Client: My target is a bacterial polysaccharide pyruvyl transferase family protein: MTNAIVRHVEEHGFVPLSWAAGIGGSDYLNLGDALSPAMLSMLTGLPIQHEAMASDKLRMASVGSIGQNYKRGEVWFWGTGSSHYANGVGGEKTLYSRPANTDVHICSTRGPFSRKVLNDGAPVAPDSAFGDPVWILPDYYPGPVEKKWDLGVLIHLVDLADRDTEAHPKDYARYVVPDEFAGSVKLLNTVTPRTVDGLKRRLDDILSCRRLVSTSLHGMVFAESYGIPCLYFGVRGPNKGLATIDLNVEDDKQIDTRFTDLYLGMGKPRLPIYVQNRKLPTDWADVMRAVDKGWEPVSFDPRPMIDACPLPVNPISAPDGGTIFDHPLIRNMPLLGGERTAL

The starting design is a 90-residue minibinder: GDEEIKESLEKGLAALQKMRKKIESTELNDDDLSGEEWETLQNMLYVVDELERWARRLLRNIGKGIEAAFEEFMEYFTSIEKAYNFFFYN

In silico complex, binder last:
Amino acid sequence: MTNAIVRHVEEHGFVPLSWAAGIGGSDYLNLGDALSPAMLSMLTGLPIQHEAMASDKLRMASVGSIGQNYKRGEVWFWGTGSSHYANGVGGEKTLYSRPANTDVHICSTRGPFSRKVLNDGAPVAPDSAFGDPVWILPDYYPGPVEKKWDLGVLIHLVDLADRDTEAHPKDYARYVVPDEFAGSVKLLNTVTPRTVDGLKRRLDDILSCRRLVSTSLHGMVFAESYGIPCLYFGVRGPNKGLATIDLNVEDDKQIDTRFTDLYLGMGKPRLPIYVQNRKLPTDWADVMRAVDKGWEPVSFDPRPMIDACPLPVNPISAPDGGTIFDHPLIRNMPLLGGERTAL
Amino acid sequence: GDEEIKESLEKGLAALQKMRKKIESTELNDDDLSGEEWETLQNMLYVVDELERWARRLLRNIGKGIEAAFEEFMEYFTSIEKAYNFFFYN
């Protein structure tokens, strides 16, 4: 029995996949989003053709908070997140509603919030599959990676002054690293050159940290999936420092909804975080103690998410003497909109 | 023409800078933002930052056949300005 995605691959030889490939000819990649084609190729052994979100064609959509962007054609969601609002910018108060002229198939979503949104508010079925597909990256690139830093501080793009591959935060006291910590605390971002080697190097930078605090969604996915002790690096909460928040409470002023969606999807309704105001210097030694004390490994079974993939599972392996990033499907994967895997 | 495109980009850049300052100060100082409002402000800030970079690229390439790219930029700019005004003034 075949579905439309399987039939398309049989006919054309490429998976039609849509992801956030950047806007306006951007010359850098955001590590998490750029892994969308990589994770699908790793799991399925198939090459990828980028398809635009605005297209009237058939495509899958996977990694990213992009579900609200599909207004035409036929779309198959796998591990996808969504804003509650119809505009992907997030500011317009028009709520998402499934377009009448779009065939929508929900295989799985990042979490239950996104599932409810993309299904026009319908109750979430108990057997719904959840998870970010990046979660399974350790199955393909297990490490170990040599540890170089006691603490990584992974800074989301909105707190950066520029898009340099070195992390240059905005002038917030929160991110100041005193000289005594310069050899042990590393500021990181997800900005990479537009190359597979750049993606791998940035991933290795993250994996080289003994502990991670992150304001980036995928920073938490990387740390949790690799078992790196980590805390969300929040700006508000019930108290300064290590705190626990209840993600099931509708008053969620302490954390970005995307993190709530992610963690509820992984079955973790109570989340330890580290609270540090942007205007005040961070006690990095206290952050490290809080990570050690507060972090609990996420017990998440990715099998339902894998089983929900609309394509047959045919996982690839690293070539002899190399890593998964040396595999031709990954080495040659599309990095920019409109591209396809070079065969 | 090129003079009109340049003027529009310069005005757009100034407006983007103003929007960024308001978004940043709101995120820093408003302790009552919901998680969805916070996500909205972060999404707007990301788009504003990328549009500012895009506007600067377009300005550097005035006269090099950028009319289609400029029209695309203006669509994104109009969308973010509408979202911003709705968030702050409605």
């Amino acid at each position: 029995m075949t579905n439309a995605i399987v039939r398309h691959v049989e006919e054309h030889g490429f998976v039609p996949l849509s992801w956030a490939a950047g806007i306006g000819g951007s010359d850098y990649l955001n590590l998490g989003d750029a892994l969308s084609p990589a994770m699908l190729s790793m799991l399925t052994g198939l090459p990828i053709q980028h398809e635009a979100m605005a297209s009237d064609k058939l495509r899958m959509a996977s990694v990213g908070s992009i579900g609200q962007n599909y207004k035409r054609g036929e779309v198959w969601f796998w591990g996808t997140g969504s804003s509650h609002y119809a505009n992907g910018v997030g500011g317009e108060k028009t709520l998402y509603s499934r377009p009448a002229n779009t065939d929508v198939h929900i295989c799985s979503t990042r979490g239950p919030f996104s599932r409810k949104v993309l299904n026009d508010g319908a109750p979430v079925a108990p057997d719904s599959a959840f998870g970010d597909p990046v979660w399974i990256l350790p199955d393909y690139y297990p490490g170990p990676v040599e540890k170089k830093w006691d603490l990584g501080v992974l800074i989301h793009l909105v707190d950066l002054a520029d898009r340099d591959t070195e992390a240059h935060p905005k002038d917030y006291a929160r991110y100041v690293v005193p000289d005594e910590f310069a050899g042990s605390v590393k500021l990181l971002n997800t900005v990479t050159p537009r190359t597979v080697d750049g993606l791998k190097r940035r991933l290795d930078d993250i994996l080289s940290c003994r502990r991670l605090v992150s304001t980036s969604l995928h920073g938490m996915v990387f740390a949790e999936s690799y078992g790196i002790p980590c805390l969300y690096f929040g700006v508000r909460g019930p108290n300064k420092g290590l705190a626990t928040i209840d993600l099931n409470v509708e008053d969620d002023k302490q954390i970005d909804t995307r993190f709530t969606d992610l963690y509820l999807g992984m079955g973790k309704p109570r989340l330890p975080i580290y609270v540090q105001n942007r205007k005040l210097p961070t006690d990095w030694a206290d952050v490290m103690r809080a990570v050690d004390k507060g972090w609990e490994p996420v017990s998440f079974d990715p099998r339902p998410m894998i089983d929900a993939c609309p394509l047959p599972v045919n996982p690839i392996s690293a070539p002899d003497g190399g890593t998964i990033f040396d595999h031709p499907l990954i080495r040659n994967m599309p990095l920019l909109g409109g591209e396809r895997t070079a065969l | 023409g090129d003079e009109e495109i340049k003027e529009s980009l310069e005005k757009g850049l100034a407006a983007l800078q103003k929007m960024r300052k308001k978004i940043e100060s709101t995120e820093l100082n408003d302790d009552d933002l919901s998680g969805e409002e916070w996500e909205t402000l972060q999404n707007m800030l990301y788009v504003v930052d990328e549009l500012e970079r895009w506007a600067r690229r377009l300005l550097r390439n005035i006269g090099k056949g950028i009319e289609a790219a400029f029209e695309e930029f203006m669509e994104y700019f109009t969308s973010i300005e509408k979202a911003y005004n709705f968030f702050f003034y409605n």

How does it sit?

Consultant: Every structure and outcome here is a computed prediction, not a measurement. The binder's helix 2 lies across a surface made largely of loops, from target V235 and R236 to I23, Y28 and R163. Helix 1 forms salt bridges with target K170 and R278, and helix 3 adds some packing.

Client: What does E to K at position 50 do in the first round?

Consultant: The variant is predicted to bind much more weakly. Binder E50, on helix 2, rests against target I23, hydrogen-bonds to Y28 and pairs with R163. Lysine yields no reliable pose, but would plausibly repel that arginine. The starting design remains the parent, the best so far.

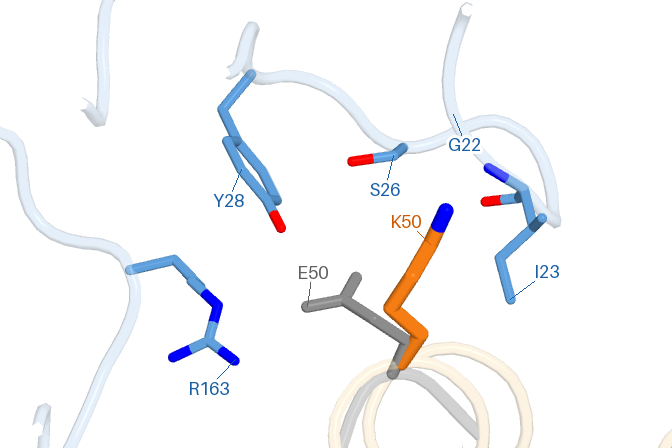
E to K at position 50, overlaid on the parent's pose, with the old side chain gray, the new one orange, and target residues including I23, Y28 and R163 blue. Here and below, any dashes link polar atoms that lie close in one sampled model; the discussion ignores those that don't recur across predictions.

Client: And E to Y at position 50?

Consultant: This too is predicted to be very harmful, and the binder cannot be placed with confidence. Tyrosine is neutral, so repulsion cannot explain both results. Losing the carboxylate that engages target Y28 and R163 is the likelier common cause.

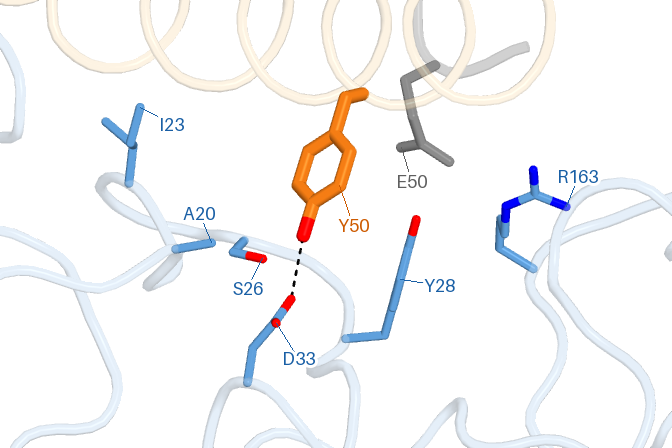
E to Y at position 50, with target I23, Y28 and R163.

Client: What about R to K at position 53?

Consultant: It is predicted to bind far more weakly. Binder R53, on helix 2, forms a salt bridge with target D27 and lies against R163 despite their like charges. The lysine variant has no dependable pose. Since the charge is kept, arginine's reach or flat guanidinium group may be what matters.

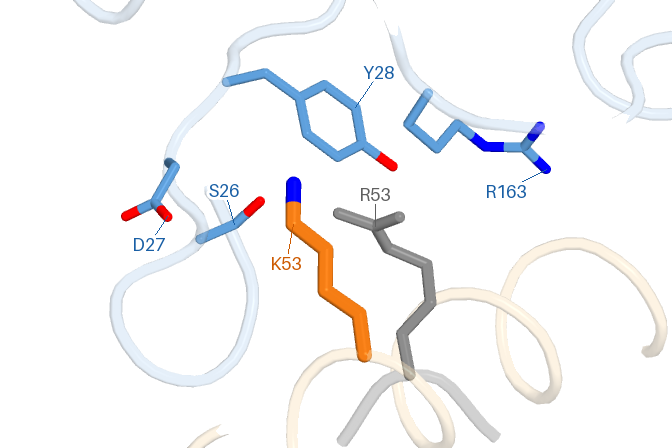
R to K at position 53, with target D27 and R163.

Client: How does E to F at position 36 fare?

Consultant: The replacement is predicted to be harmless, without improving on the parent. Early in helix 2, glutamate's hydrogen bond to target H84 gives way to ring packing against H84, Y85, F113 and T257, perhaps an even trade. Binder R53 also loses its bridge to target D27, suggesting that bridge alone does not explain arginine's value.

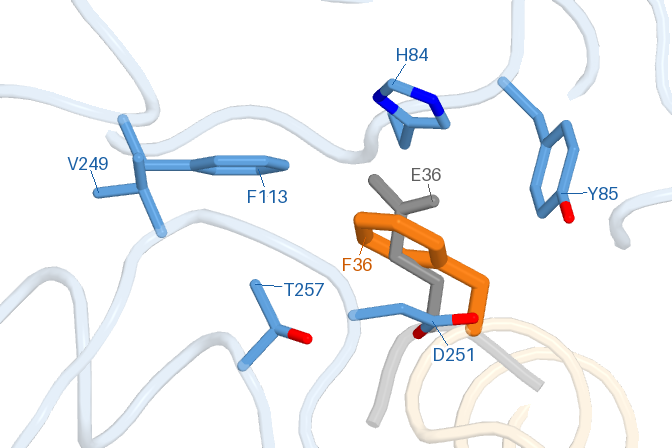
E to F at position 36, with target H84, Y85, F113 and T257.

Client: What about L to F at position 33 with I to S at position 80?

Consultant: Together they are predicted to be very harmful. Binder L33, in a loop, only grazes target R236 and K253, as binder I80, on helix 3, does target V89. The variant has no trustworthy pose. Those faint contacts don't explain the loss, and neither replacement can be singled out.

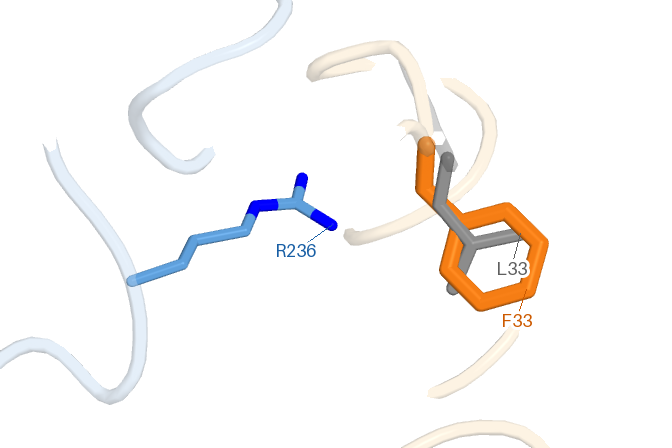
L to F at position 33, with target R236.

Client: And E to Q at position 39?

Consultant: This variant is predicted to bind more tightly and becomes the parent. Binder E39, on helix 2, touches target R258 but puts a negative charge beside target D256. Glutamine, similar in size and neutral, packs against both, probably relieving repulsion. Binder M44 also gains contact with target V89, and binder N61 and I66 with target L343.

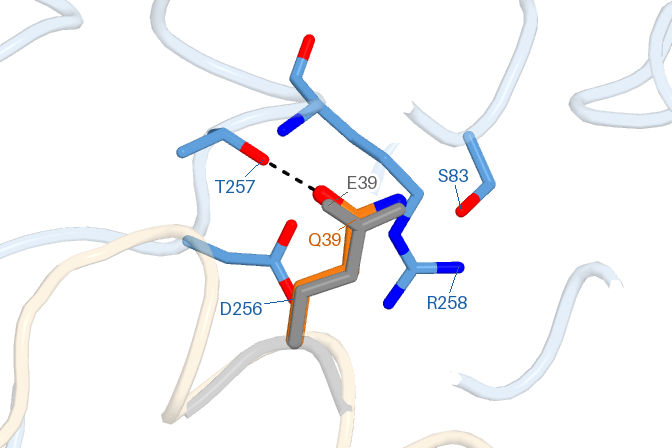
E to Q at position 39, with target D256, T257 and R258.

Client: On that parent, what does E to I at position 36 do?

Consultant: Predicted binding is about the same, so the parent stays. Isoleucine lies against target H84 and Y85 as glutamate does, and its backbone hydrogen-bonds to T257. The charge here seems dispensable.

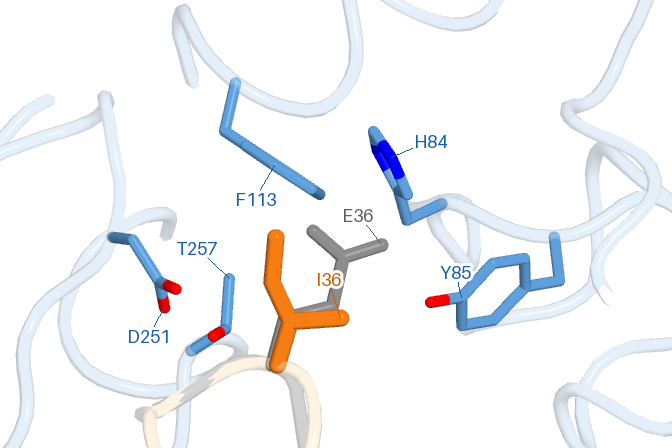
E to I at position 36, with target H84, Y85 and T257.

Client: What about M to G at position 44?

Consultant: That is predicted to be harmful. Methionine packs against target V89, which glycine hardly reaches, and new contacts elsewhere do not compensate. Lost hydrophobic contact may contribute, and flexible glycine may also destabilize helix 2.

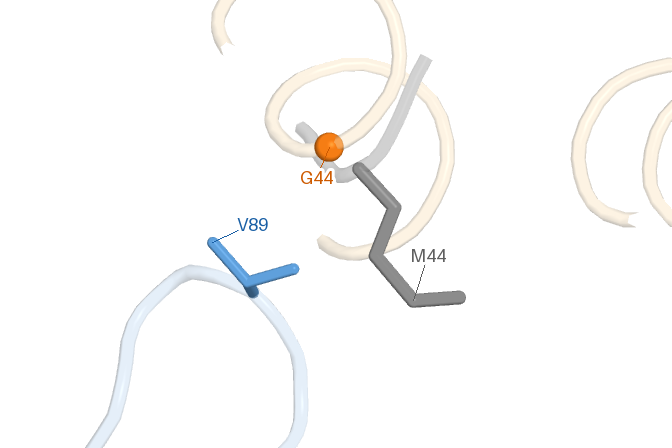
M to G at position 44, with target V89.

Client: And W to F at position 38?

Consultant: It is predicted to be harmless, but is not carried forward. The smaller ring on helix 2 keeps tryptophan's packing against target V235 and R236 while giving up Q254 and I255. A single ring apparently covers enough of this patch.

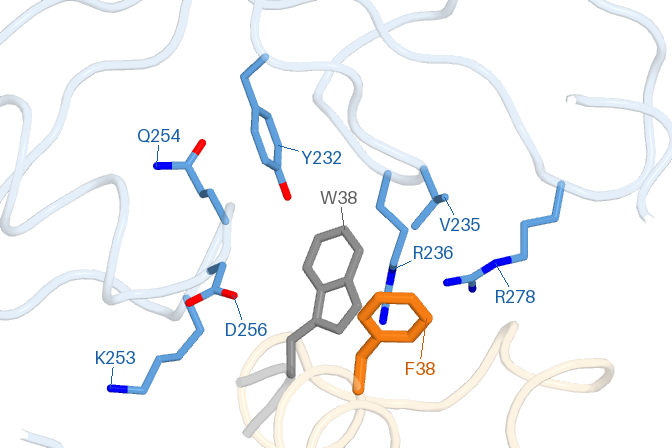
W to F at position 38, with target V235, R236 and Q254.

Client: How about W to H at position 54?

Consultant: This one is predicted to bind more weakly. Either ring on helix 2 lies against target G24, but binder N61 and I66 lose contact with target L343. Glycine leaves the target backbone exposed, and the broader, less polar tryptophan may cover it better.

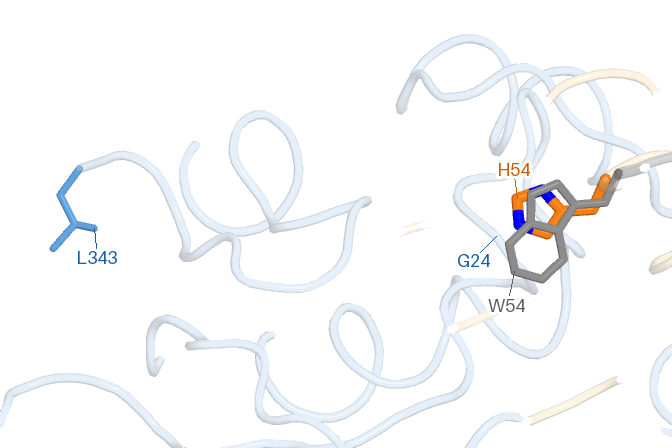
W to H at position 54, with target G24 and L343.

Client: What comes of T to L at position 40 with N to L at position 43?

Consultant: The pair leaves predicted binding essentially unchanged, and the parent stays. On helix 2, binder T40 touches target G90, while binder N43 meets target V89 and hydrogen-bonds to the G88 backbone. The leucines only brush that loop. Gains elsewhere, including a salt bridge from binder E37 to target K93, may offset the losses.

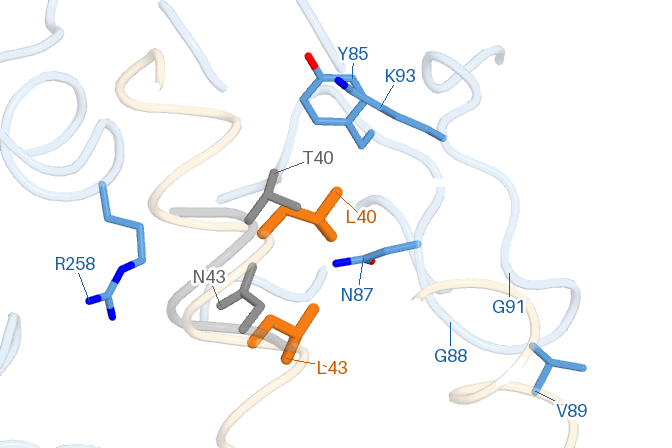
T to L at position 40 and N to L at position 43, with target Y85, N87, G88, V89 and K93.

Client: And Q to G at position 42?

Consultant: The variant is predicted to bind much more weakly. Binder Q42 only skims target V158, D256, R258 and R278, and glycine keeps just a faint touch on V158. The contacts don't explain so large a loss; glycine may loosen the middle of helix 2.

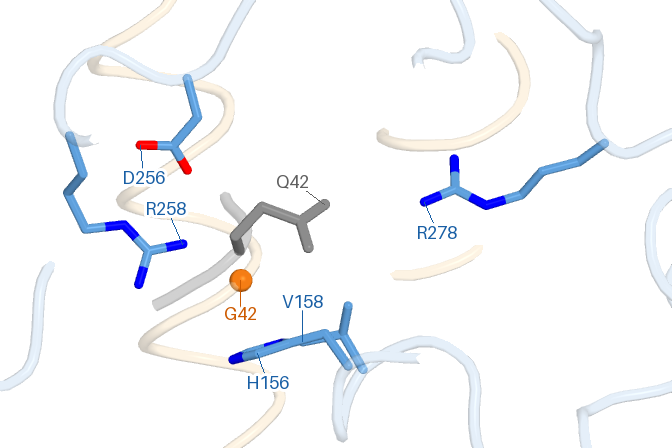
Q to G at position 42, with target V158, D256, R258 and R278.

Client: What does E to W at position 36 do?

Consultant: It is predicted to be harmless, with no gain to keep. Tryptophan leaves target H84 and Y85 and rests against K93 instead. This position seems to accept very different side chains.

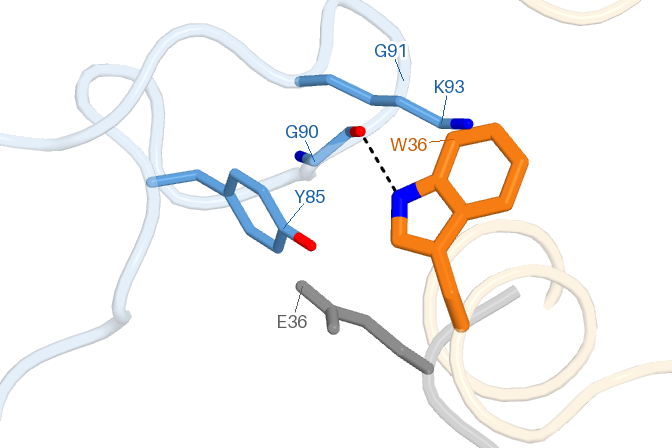
E to W at position 36, with the parent overlaid on the new pose beside target Y85 and K93.

Client: What about E to M at position 27 with F to E at position 86?

Consultant: The combination is predicted to be helpful and becomes the parent. On helix 1, methionine gives up a salt bridge to target R278. On helix 3, phenylalanine's packing against target G91 and E92 gives way to a glutamate beside the like-charged E92. Neither looks favorable locally, so the benefit may lie in new packing of binder W38 against target R278, and binder Q42 against target H156 and V158. Neither replacement can be credited alone.

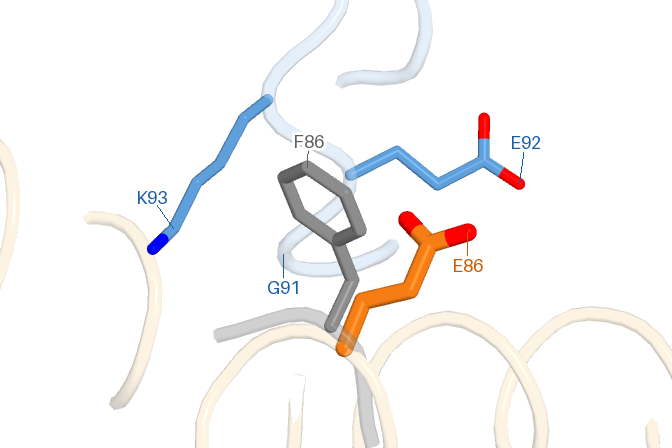
F to E at position 86, with target G91, E92 and K93.

Client: And D to Q at position 49?

Consultant: This variant is predicted to bind more tightly and takes over as parent. Binder D49, on helix 2, forms salt bridges with target R163 and K170, whereas glutamine hydrogen-bonds to K170 alone. That trade does not obviously explain the gain. The longer side chain may let the helix settle differently, since the backbone of binder G35 and E36 now hydrogen-bonds to target D251.

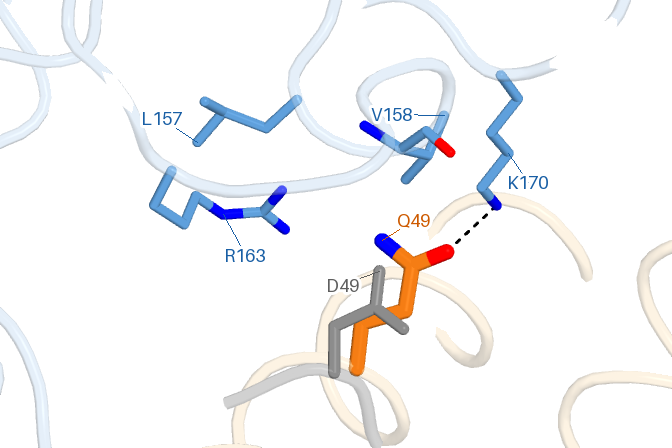
D to Q at position 49, with target R163 and K170.

Client: How does G to R at position 35 fare?

Consultant: It is predicted to bind about as tightly as the parent, which stays. At the start of helix 2, arginine keeps the backbone bond to target D251, packs against D251 and D252, and hydrogen-bonds to T257 and T260. Binder E36 loses its own bond to target D251. The cost of immobilizing a long side chain may cancel the added contacts.

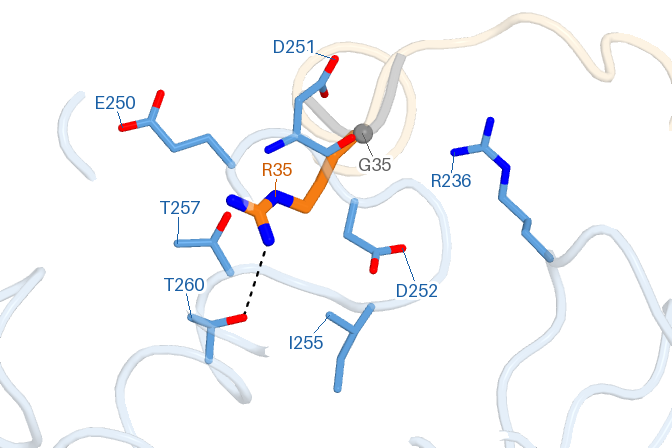
G to R at position 35, with target D251, D252, T257 and T260.

Client: Which design is best overall?

Consultant: The one combining E to M at position 27, E to Q at position 39, D to Q at position 49 and F to E at position 86. It is predicted to bind far more tightly than the start, with a confidently modelled interface: GDEEIKESLEKGLAALQKMRKKIESTMLNDDDLSGEEWQTLQNMLYVVQELERWARRLLRNIGKGIEAAFEEFMEYFTSIEKAYNEFFYN

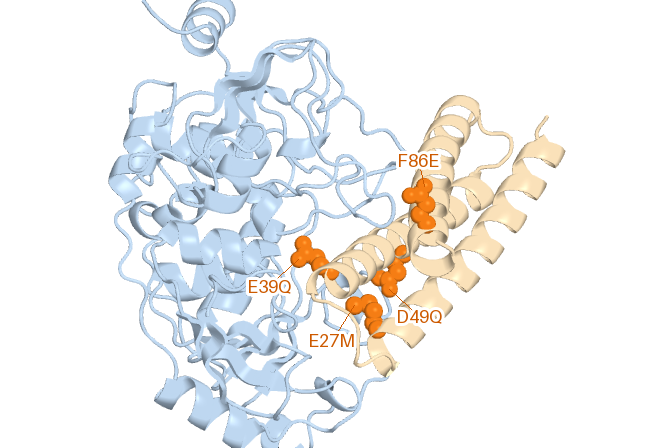
The final complex, with the target pale blue, the binder pale orange and side chains that differ from the start as orange spheres.

Client: So what does this target want from a binder?

Consultant: The predictions favor an interface carried by helix 2. At one end, they favor glutamate at position 50 for target Y28 and R163, arginine at 53 beside target D27 and R163, and tryptophan at 54 over target G24. Further back, they prefer neutral glutamine to an acid at 39, beside target D256, and at 49, beside target K170. They also favor keeping binder Q42 and M44, while binder M27 and E86 are supported only as a pair.

Either tryptophan or phenylalanine serves at binder position 38, and position 36 is permissive. The predictions argue against losing the acid at 50, lysine at 53, histidine at 54, glycine at 42 or 44, and phenylalanine at 33 combined with serine at 80.